# Designing a minibinder against a DUF4426 protein

The target is a DUF4426 domain-containing protein from Marinagarivorans.

Target sequence: MRHIPLGVTFSLILVLNALSLKTYAGELNQDSTAVFGDYTVHYSAFNSTFLLPDIAAAYDLVRAKDQTLLNITVQDKNGKSIDAKLDGYAQNLMQQKKVIAFKTIKEPHAVYSIGALRITNEEVFNFVITITPENTTPFTLKFTRKLYVE

Starting binder sequence: ETFYEYLKRKFEKYYPKLLKYFEKRGKKEEVKLLKKIKRSKNPYFYIQFMINFNKYIENPKLLDD

A model of the two together, with the target as the first chain:
């Protein structure tokens, strides 16, 4: 019986332990926040099927297993969500740029900006979102996400 | 009804059951998030409610013991 080399066995054990830790981490969608001067930006990418159907219908948002939604909420120094111009794209690892058109839902108590992006399962995107509040110099939010078909 | 009002109403409707369900199961991170949303006046956190708990809203029988 040939022995398995100690280095190979040790490496396999470490890989399995690391994968197990990553598998249990992040079951909740993590809150993502960036600060630009007096502005706070909250952002989330989520599968469009997480929208309740009646909400999607009311705002003409497509629910599809291969569509990701990006919510961006901009808050002023007082914590109030505000309208801002959003110009964004996502670039995949194949250097393909996909422009993100944002739909803004303006309400008396809140402003929501939702962009849509069609994806391939496990596709990695670099997002570049230029945010321009009224009468303000624009600032740029950048982040990376691996996205999944659901 | 506005998008904000809809999400707030769903949160308030399901919060007591969700809190009890996850507390009974020792799900500390879910409980922490639910309590953070309850204390918040930030519309963003109602979106976090929807994103993380939508399956229980769509199928409330999952909350029955």

All structures and binding effects described here come from computation rather than experiment.

## Variant 1: L33F and I47F

Binder L33, in helix 2, rests against target L28, while I47, in helix 3, meets target Y112. What happens when both become phenylalanine?

Result: Predicted affinity is much higher than at the start, and this becomes the running best. F33 still touches target L28, while F47 reaches target F46, N71 and I114 as well as Y112. That ring probably fills space isoleucine leaves open, although neither substitution is tested alone.

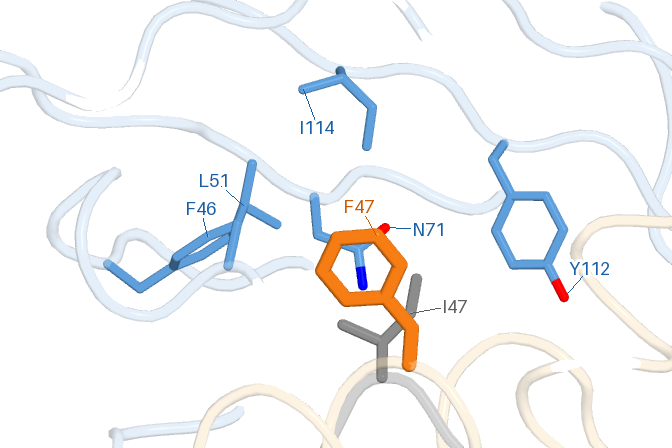
Binder I47F, with the old side chain in gray, the new one in orange, and target F46, L51, N71, Y112 and I114 in blue. These views use one predicted model apiece and draw its polar contacts as dashes; some don't hold up in repeat predictions, and the text doesn't count them.

## Variant 2: P43Y and F45Y

In binder helix 3, P43 lies against target A110 and Y112, and F45 against target H42. How do tyrosines fare here?

Result: The modelled interaction gets much weaker. Y43 keeps proline's partners, Y45 only grazes target H42, and binder F3 loses its backbone hydrogen bond to target Y59. The added bulk may nudge helix 1 out of place.

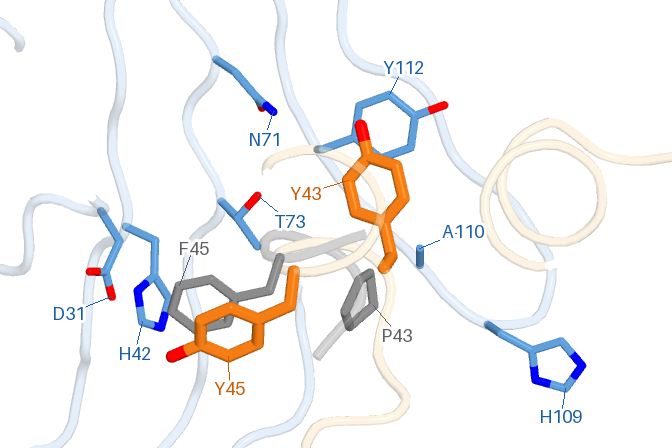
Binder P43Y and F45Y near target H42, A110 and Y112.

## Variant 3: Y6R

Binder Y6, in helix 1, touches target L52 and I55 and hydrogen-bonds to D54. What does a positively charged arginine do here?

Result: Predicted affinity is about the same, so the running best stands. R6 retains only target I55, but binder K10 now meets target L52 and I55 and forms a salt bridge with D54. The gains may offset the losses.

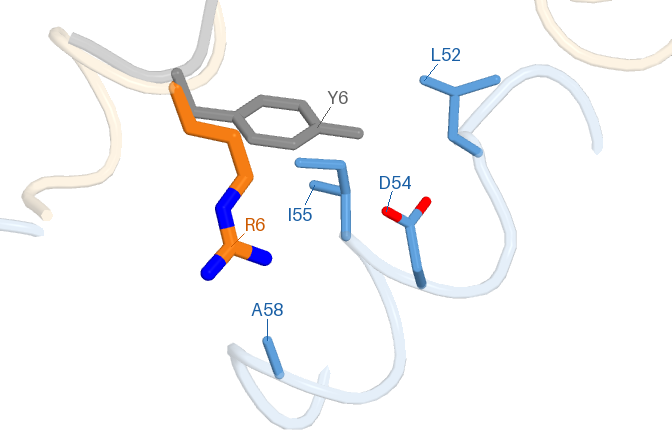
Binder Y6R beside target L52, D54 and I55.

## Variant 4: Y4L and F47V

Binder Y4, in helix 1, contacts target H109, A110 and Y112, with a backbone hydrogen bond to E107. Binder F47 sits among target F46, N71, Y112 and I114. What if both rings give way to aliphatic side chains?

Result: The pair is expected to reduce affinity sharply. No reliable binding arrangement emerges, so lost aromatic packing is only a plausible explanation.

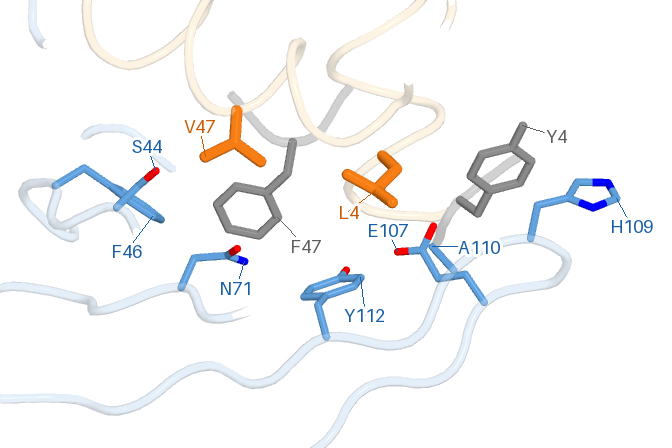
Binder Y4L and F47V with target F46, N71, H109 and Y112.

## Variant 5: Y6H and E58K

Binder Y6 contacts target L52, D54 and I55, and binder E58, in helix 3, also touches target L52. What follows from a smaller ring at 6 and a reversed charge at 58?

Result: Predicted affinity is far lower. The binder cannot be placed with confidence, leaving no contacts to explain the drop or to separate the substitutions.

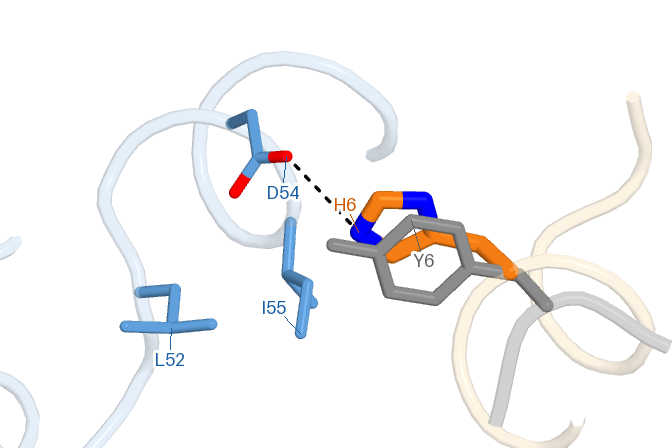
Binder Y6H with target L52, D54 and I55.

## Variant 6: K10Y

In the running best, K10 of helix 1 has no lasting contact with the target. How does tyrosine compare?

Result: The modelled interaction gets weaker. Y10 reaches target L52, but binder Y4 loses its packing against target A110 and Y112, and binder Y44 its hydrogen bond to target D31. These distant losses may outweigh the gains.

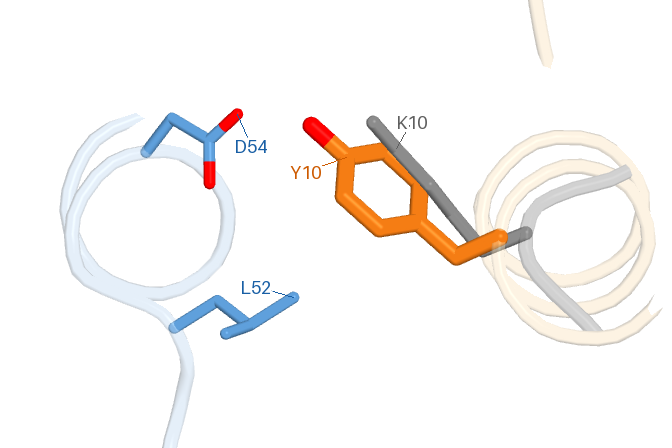
Binder K10Y near target L52 and D54.

## Variant 7: F3Y and Y4H

In binder helix 1, F3 nestles against target I55, Y59, I105 and Y112, and Y4 against target H109, A110 and Y112. What is the effect of more polar rings?

Result: Predicted affinity is much lower. Y3 touches target I55, A58 and Y59 but loses I105, Y112 and the backbone hydrogen bond to Y59. H4 keeps its backbone bond to target E107, yet lies against A110 alone. Added polarity may suit this largely hydrophobic patch poorly.

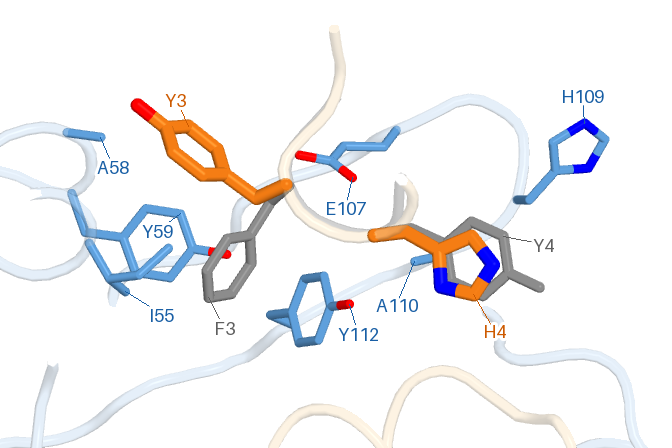
Binder F3Y and Y4H with target I55, Y59, E107, A110 and Y112.

## Variant 8: F3L

Besides touching target I55, Y59, I105 and Y112, binder F3 makes backbone hydrogen bonds to target Y59 and E107. What changes with leucine, smaller but still nonpolar?

Result: This substitution is expected to enhance affinity, and it joins the running best. L3 keeps all those partners except I105, and binder Y4 gains a backbone hydrogen bond to target Y112. Leucine may let the start of helix 1 settle closer.

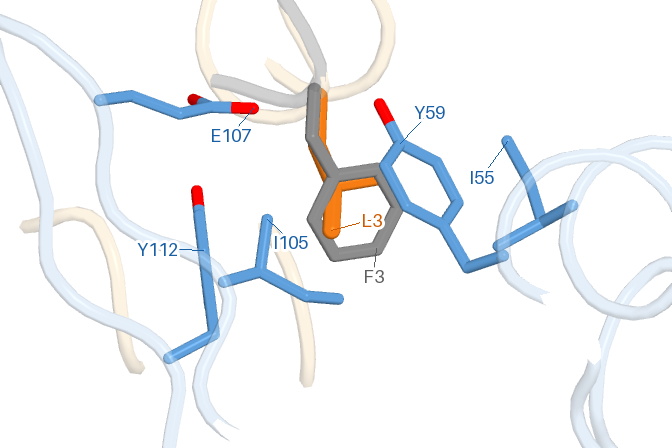
Binder F3L among target I55, Y59, I105, E107 and Y112.

## Variant 9: L3Y and N52V

Binder L3 lies against target I55, Y59 and Y112. Binder N52, in helix 3, touches target L28 and hydrogen-bonds to the backbone of N29. How do tyrosine and valine perform in their places?

Result: The modelled interaction becomes far weaker. Y3 loses target Y112 and the backbone bond to Y59, while V52 keeps target L28 but has no polar side chain to offer N29. Either loss could contribute.

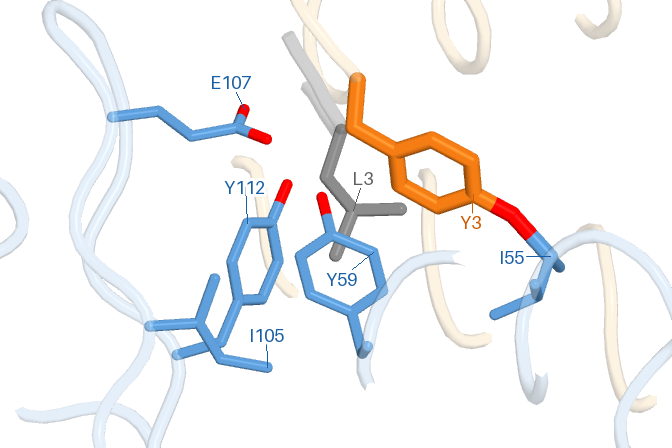
Binder L3Y beside target I55, Y59, E107 and Y112.

## Variant 10: F47P

Binder F47 now contacts target F46, L51, N71, Y112 and I114. What does proline do at this point in helix 3?

Result: Predicted affinity is far lower. P47 reaches only target Y112. This lone substitution supports the value of a large side chain here, although proline may also distort the helix because it lacks a backbone NH.

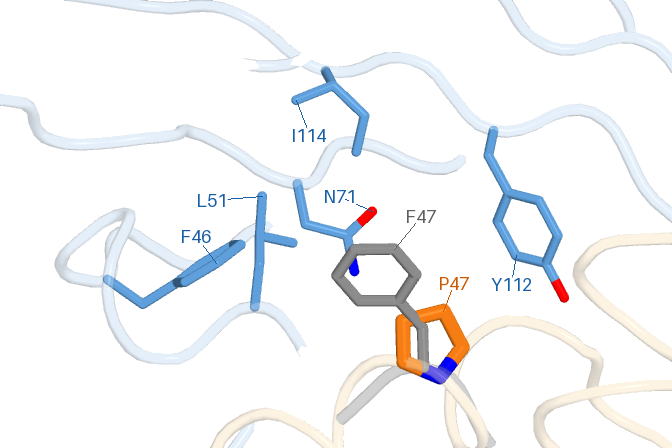
Binder F47P among target F46, L51, N71, Y112 and I114.

## Variant 11: E5Q and Q48E

Binder E5, in helix 1, has no regular target partner, whereas Q48, in helix 3, hydrogen-bonds to target D31, S44 and N71. What if acid and amide trade places?

Result: The exchange is expected to reduce affinity greatly. Q5 remains unengaged, and E48 bonds only to target S44. Glutamate lacks glutamine's side-chain hydrogen-bond donor and may repel target D31, making Q48E the likelier cause.

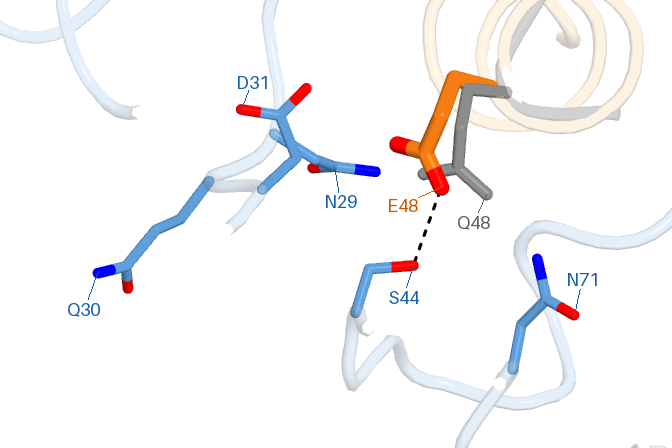
Binder Q48E near target D31, S44 and N71.

## Variant 12: L3F and Q48L

Binder L3 touches target I55, Y59 and Y112, and binder Q48 bonds to target D31, S44 and N71. What happens when phenylalanine returns at 3 and position 48 turns nonpolar?

Result: The modelled interaction gets much weaker, and the binder sits differently. F3 now meets target H42 and T73, and L48 meets target F46 and F50. Since variant 1 holds the usual placement with F3, the shift points to the loss of glutamine's hydrogen bonds.

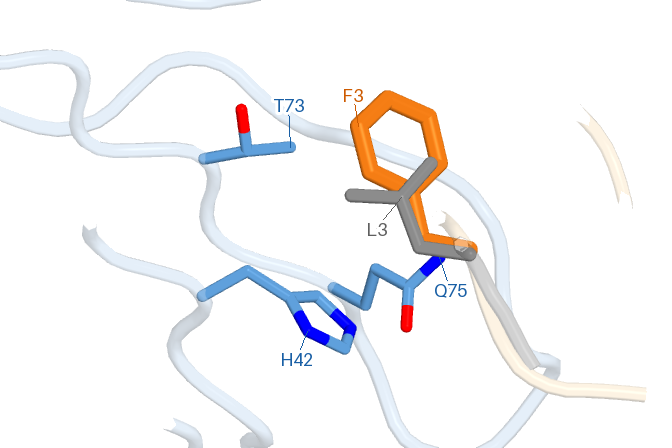
Binder L3F near target H42, T73 and Q75, with the earlier binder overlaid on the variant's pose.

## Variant 13: L3R and E29D

Binder L3 occupies the patch formed by target I55, Y59 and Y112, while binder E29, in helix 2, just brushes target L28. How do arginine and a shorter acid fare?

Result: Predicted affinity is much lower. R3 forms a salt bridge with target E107 and a hydrogen bond to the A58 backbone, but leaves I55 and Y112. Binder D29 makes only glancing contacts. The new polar bonds seem a poor exchange for hydrophobic packing, though E29D may contribute.

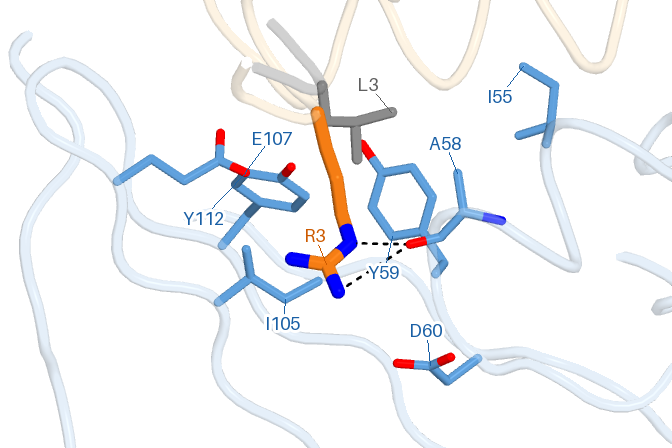
Binder L3R with target I55, A58, Y59, E107 and Y112.

## Variant 14: Y6R and I51V

Binder Y6 now touches target L52 and I55, and binder I51, in helix 3, sits against target N29, F46 and F50. What comes of pairing arginine at 6 with valine at 51?

Result: The modelled interaction gets stronger, and both substitutions enter the running best. V51 keeps isoleucine's partners, R6 holds target I55, and binder K10 gains target L52 and a salt bridge with D54. Y6R alone makes little difference in variant 3, hinting that valine fits better, but position 3 also differs, so the credit is uncertain.

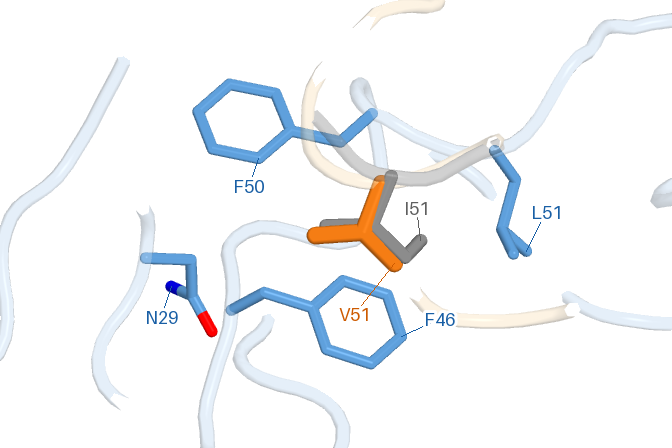
Binder I51V beside target N29, F46 and F50.

## Variant 15: T2S and Y44F

Binder T2, in the opening loop, touches target E107. Binder Y44, in helix 3, lies against target D31, H42, Y43, N71 and T73, and hydrogen-bonds to D31, S44 and the Y43 backbone. What if threonine loses its methyl group and tyrosine its hydroxyl?

Result: Predicted affinity is essentially unchanged, and neither substitution is kept. S2 still meets target E107, and F44 preserves the packing without the hydrogen bonds. The ring probably matters more than its hydroxyl.

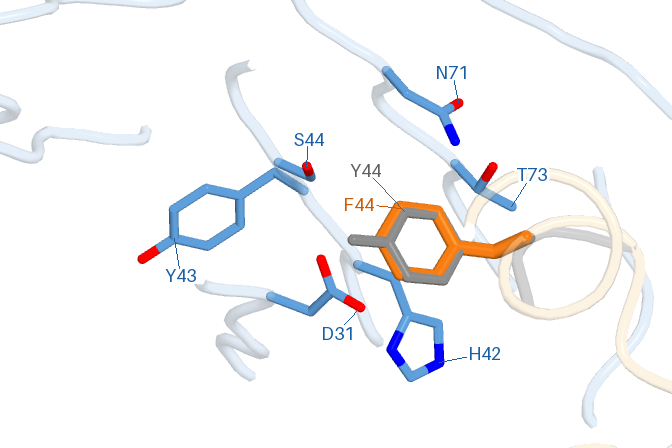
Binder Y44F among target D31, H42, Y43, S44, N71 and T73.

## Variant 16: E29M

Binder E29 only skims target L28. Does a hydrophobic methionine make a difference?

Result: The modelled interaction holds about steady, and the running best keeps E29. M29 also scarcely reaches target L28, suggesting that this position is too peripheral to add much.

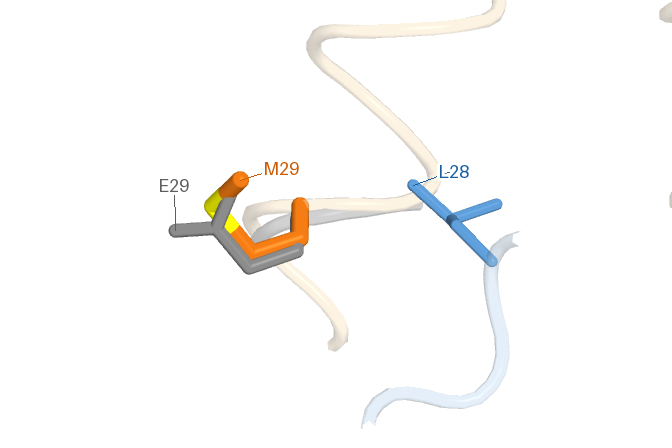
Binder E29M near target L28.

## Variant 17: Y4F and E58M

Binder Y4 rests on target H109, A110 and Y112, and binder E58 on target L52 and P53. What is the effect of making both less polar?

Result: Predicted affinity stays about level, so the pair is not carried forward. Both residues keep their partners, including the backbone hydrogen bonds from position 4 to target E107 and Y112. Neither the hydroxyl nor the charge appears essential.

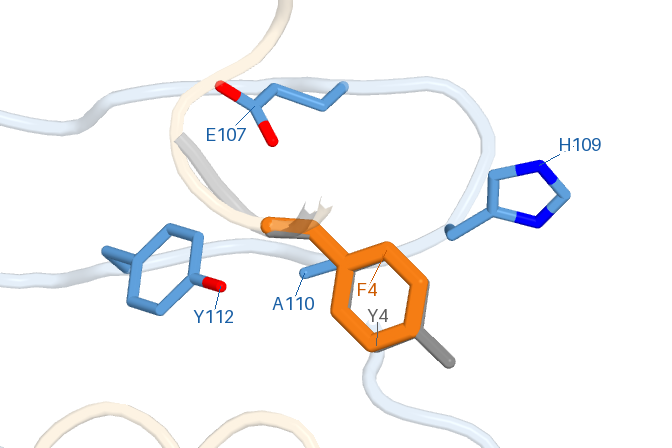
Binder Y4F with target E107, H109, A110 and Y112.

## Variant 18: I57W

Binder I57, late in helix 3, leans on target L52. How does the much larger tryptophan compare?

Result: The substitution is expected to reduce affinity. W57 finds no new partner, while binder K10 loses target L52 and its salt bridge with D54, although binder R6 picks up that bridge. Binder Y4 also loses its backbone bond to target Y112. Crowding around target L52 may be responsible.

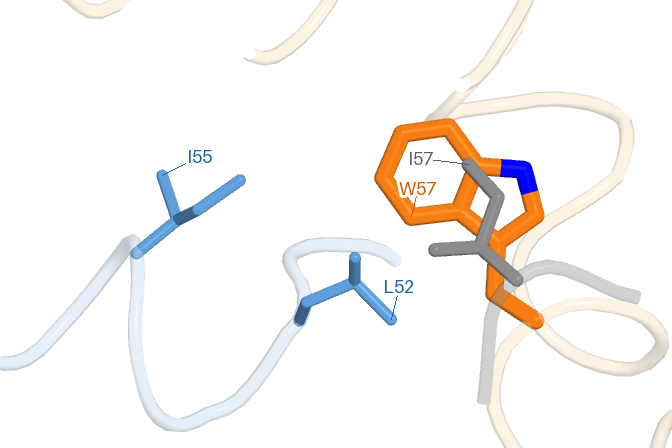
Binder I57W beside target L52 and I55.

## Variant 19: F33R and Q48Y

Binder F33 covers target L28, and binder Q48 hydrogen-bonds to target D31, S44 and N71. What do arginine and tyrosine bring to these sites?

Result: Predicted affinity is lower. Neither new residue engages the target consistently, and binder Y4 loses its packing against target A110 and Y112. Charge may be unwelcome beside target L28, and tyrosine too bulky for glutamine's site, but the effects cannot be separated.

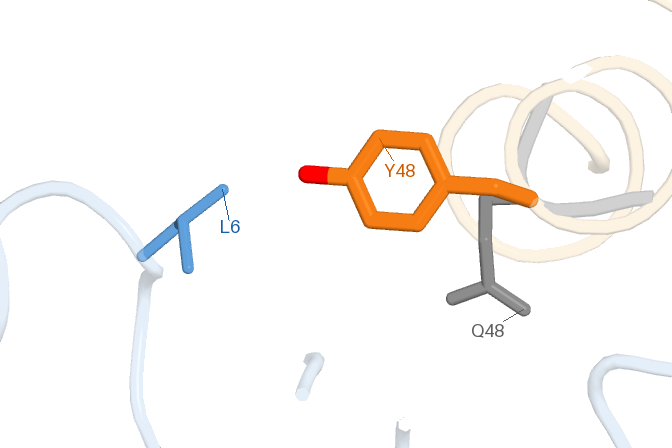
Binder Q48Y and target L6, with the earlier binder overlaid on the variant's pose.

## The design with F3L, Y6R, L33F, I47F and I51V

Variant 14 is the best overall, with much higher predicted affinity than the starting binder and a confidently modelled interface.

Final binder sequence: ETLYERLKRKFEKYYPKLLKYFEKRGKKEEVKFLKKIKRSKNPYFYFQFMVNFNKYIENPKLLDD

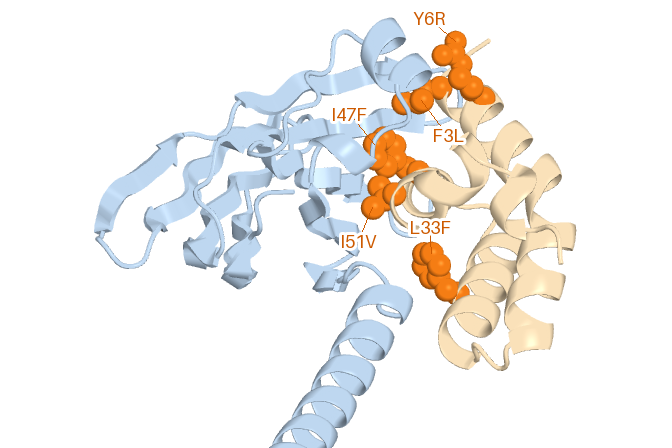
The whole final complex, with the target in pale blue, the binder in pale orange and the substituted side chains as orange spheres.

## What this target wants from a binder

On binder helix 3, the predictions favor phenylalanine at 47 against target F46, L51, Y112 and I114, and glutamine at 48 to bond with target D31, S44 and N71. Binder position 44 accepts tyrosine or phenylalanine, while branched nonpolar residues suit 51 and 57.

On helix 1, they favor leucine at 3 against target I55, Y59 and Y112, and tyrosine or phenylalanine at 4, with the nearby backbone hydrogen bonds intact. In the best design, binder R6 accompanies a salt bridge from binder K10 to target D54, and binder F33 covers target L28.

The predictions argue against proline at binder position 47, tryptophan at 57 and tyrosine at 10. With less certainty, because the evidence comes from paired substitutions, they also discourage polar or charged residues at 3, valine at 47, and replacing binder Q48.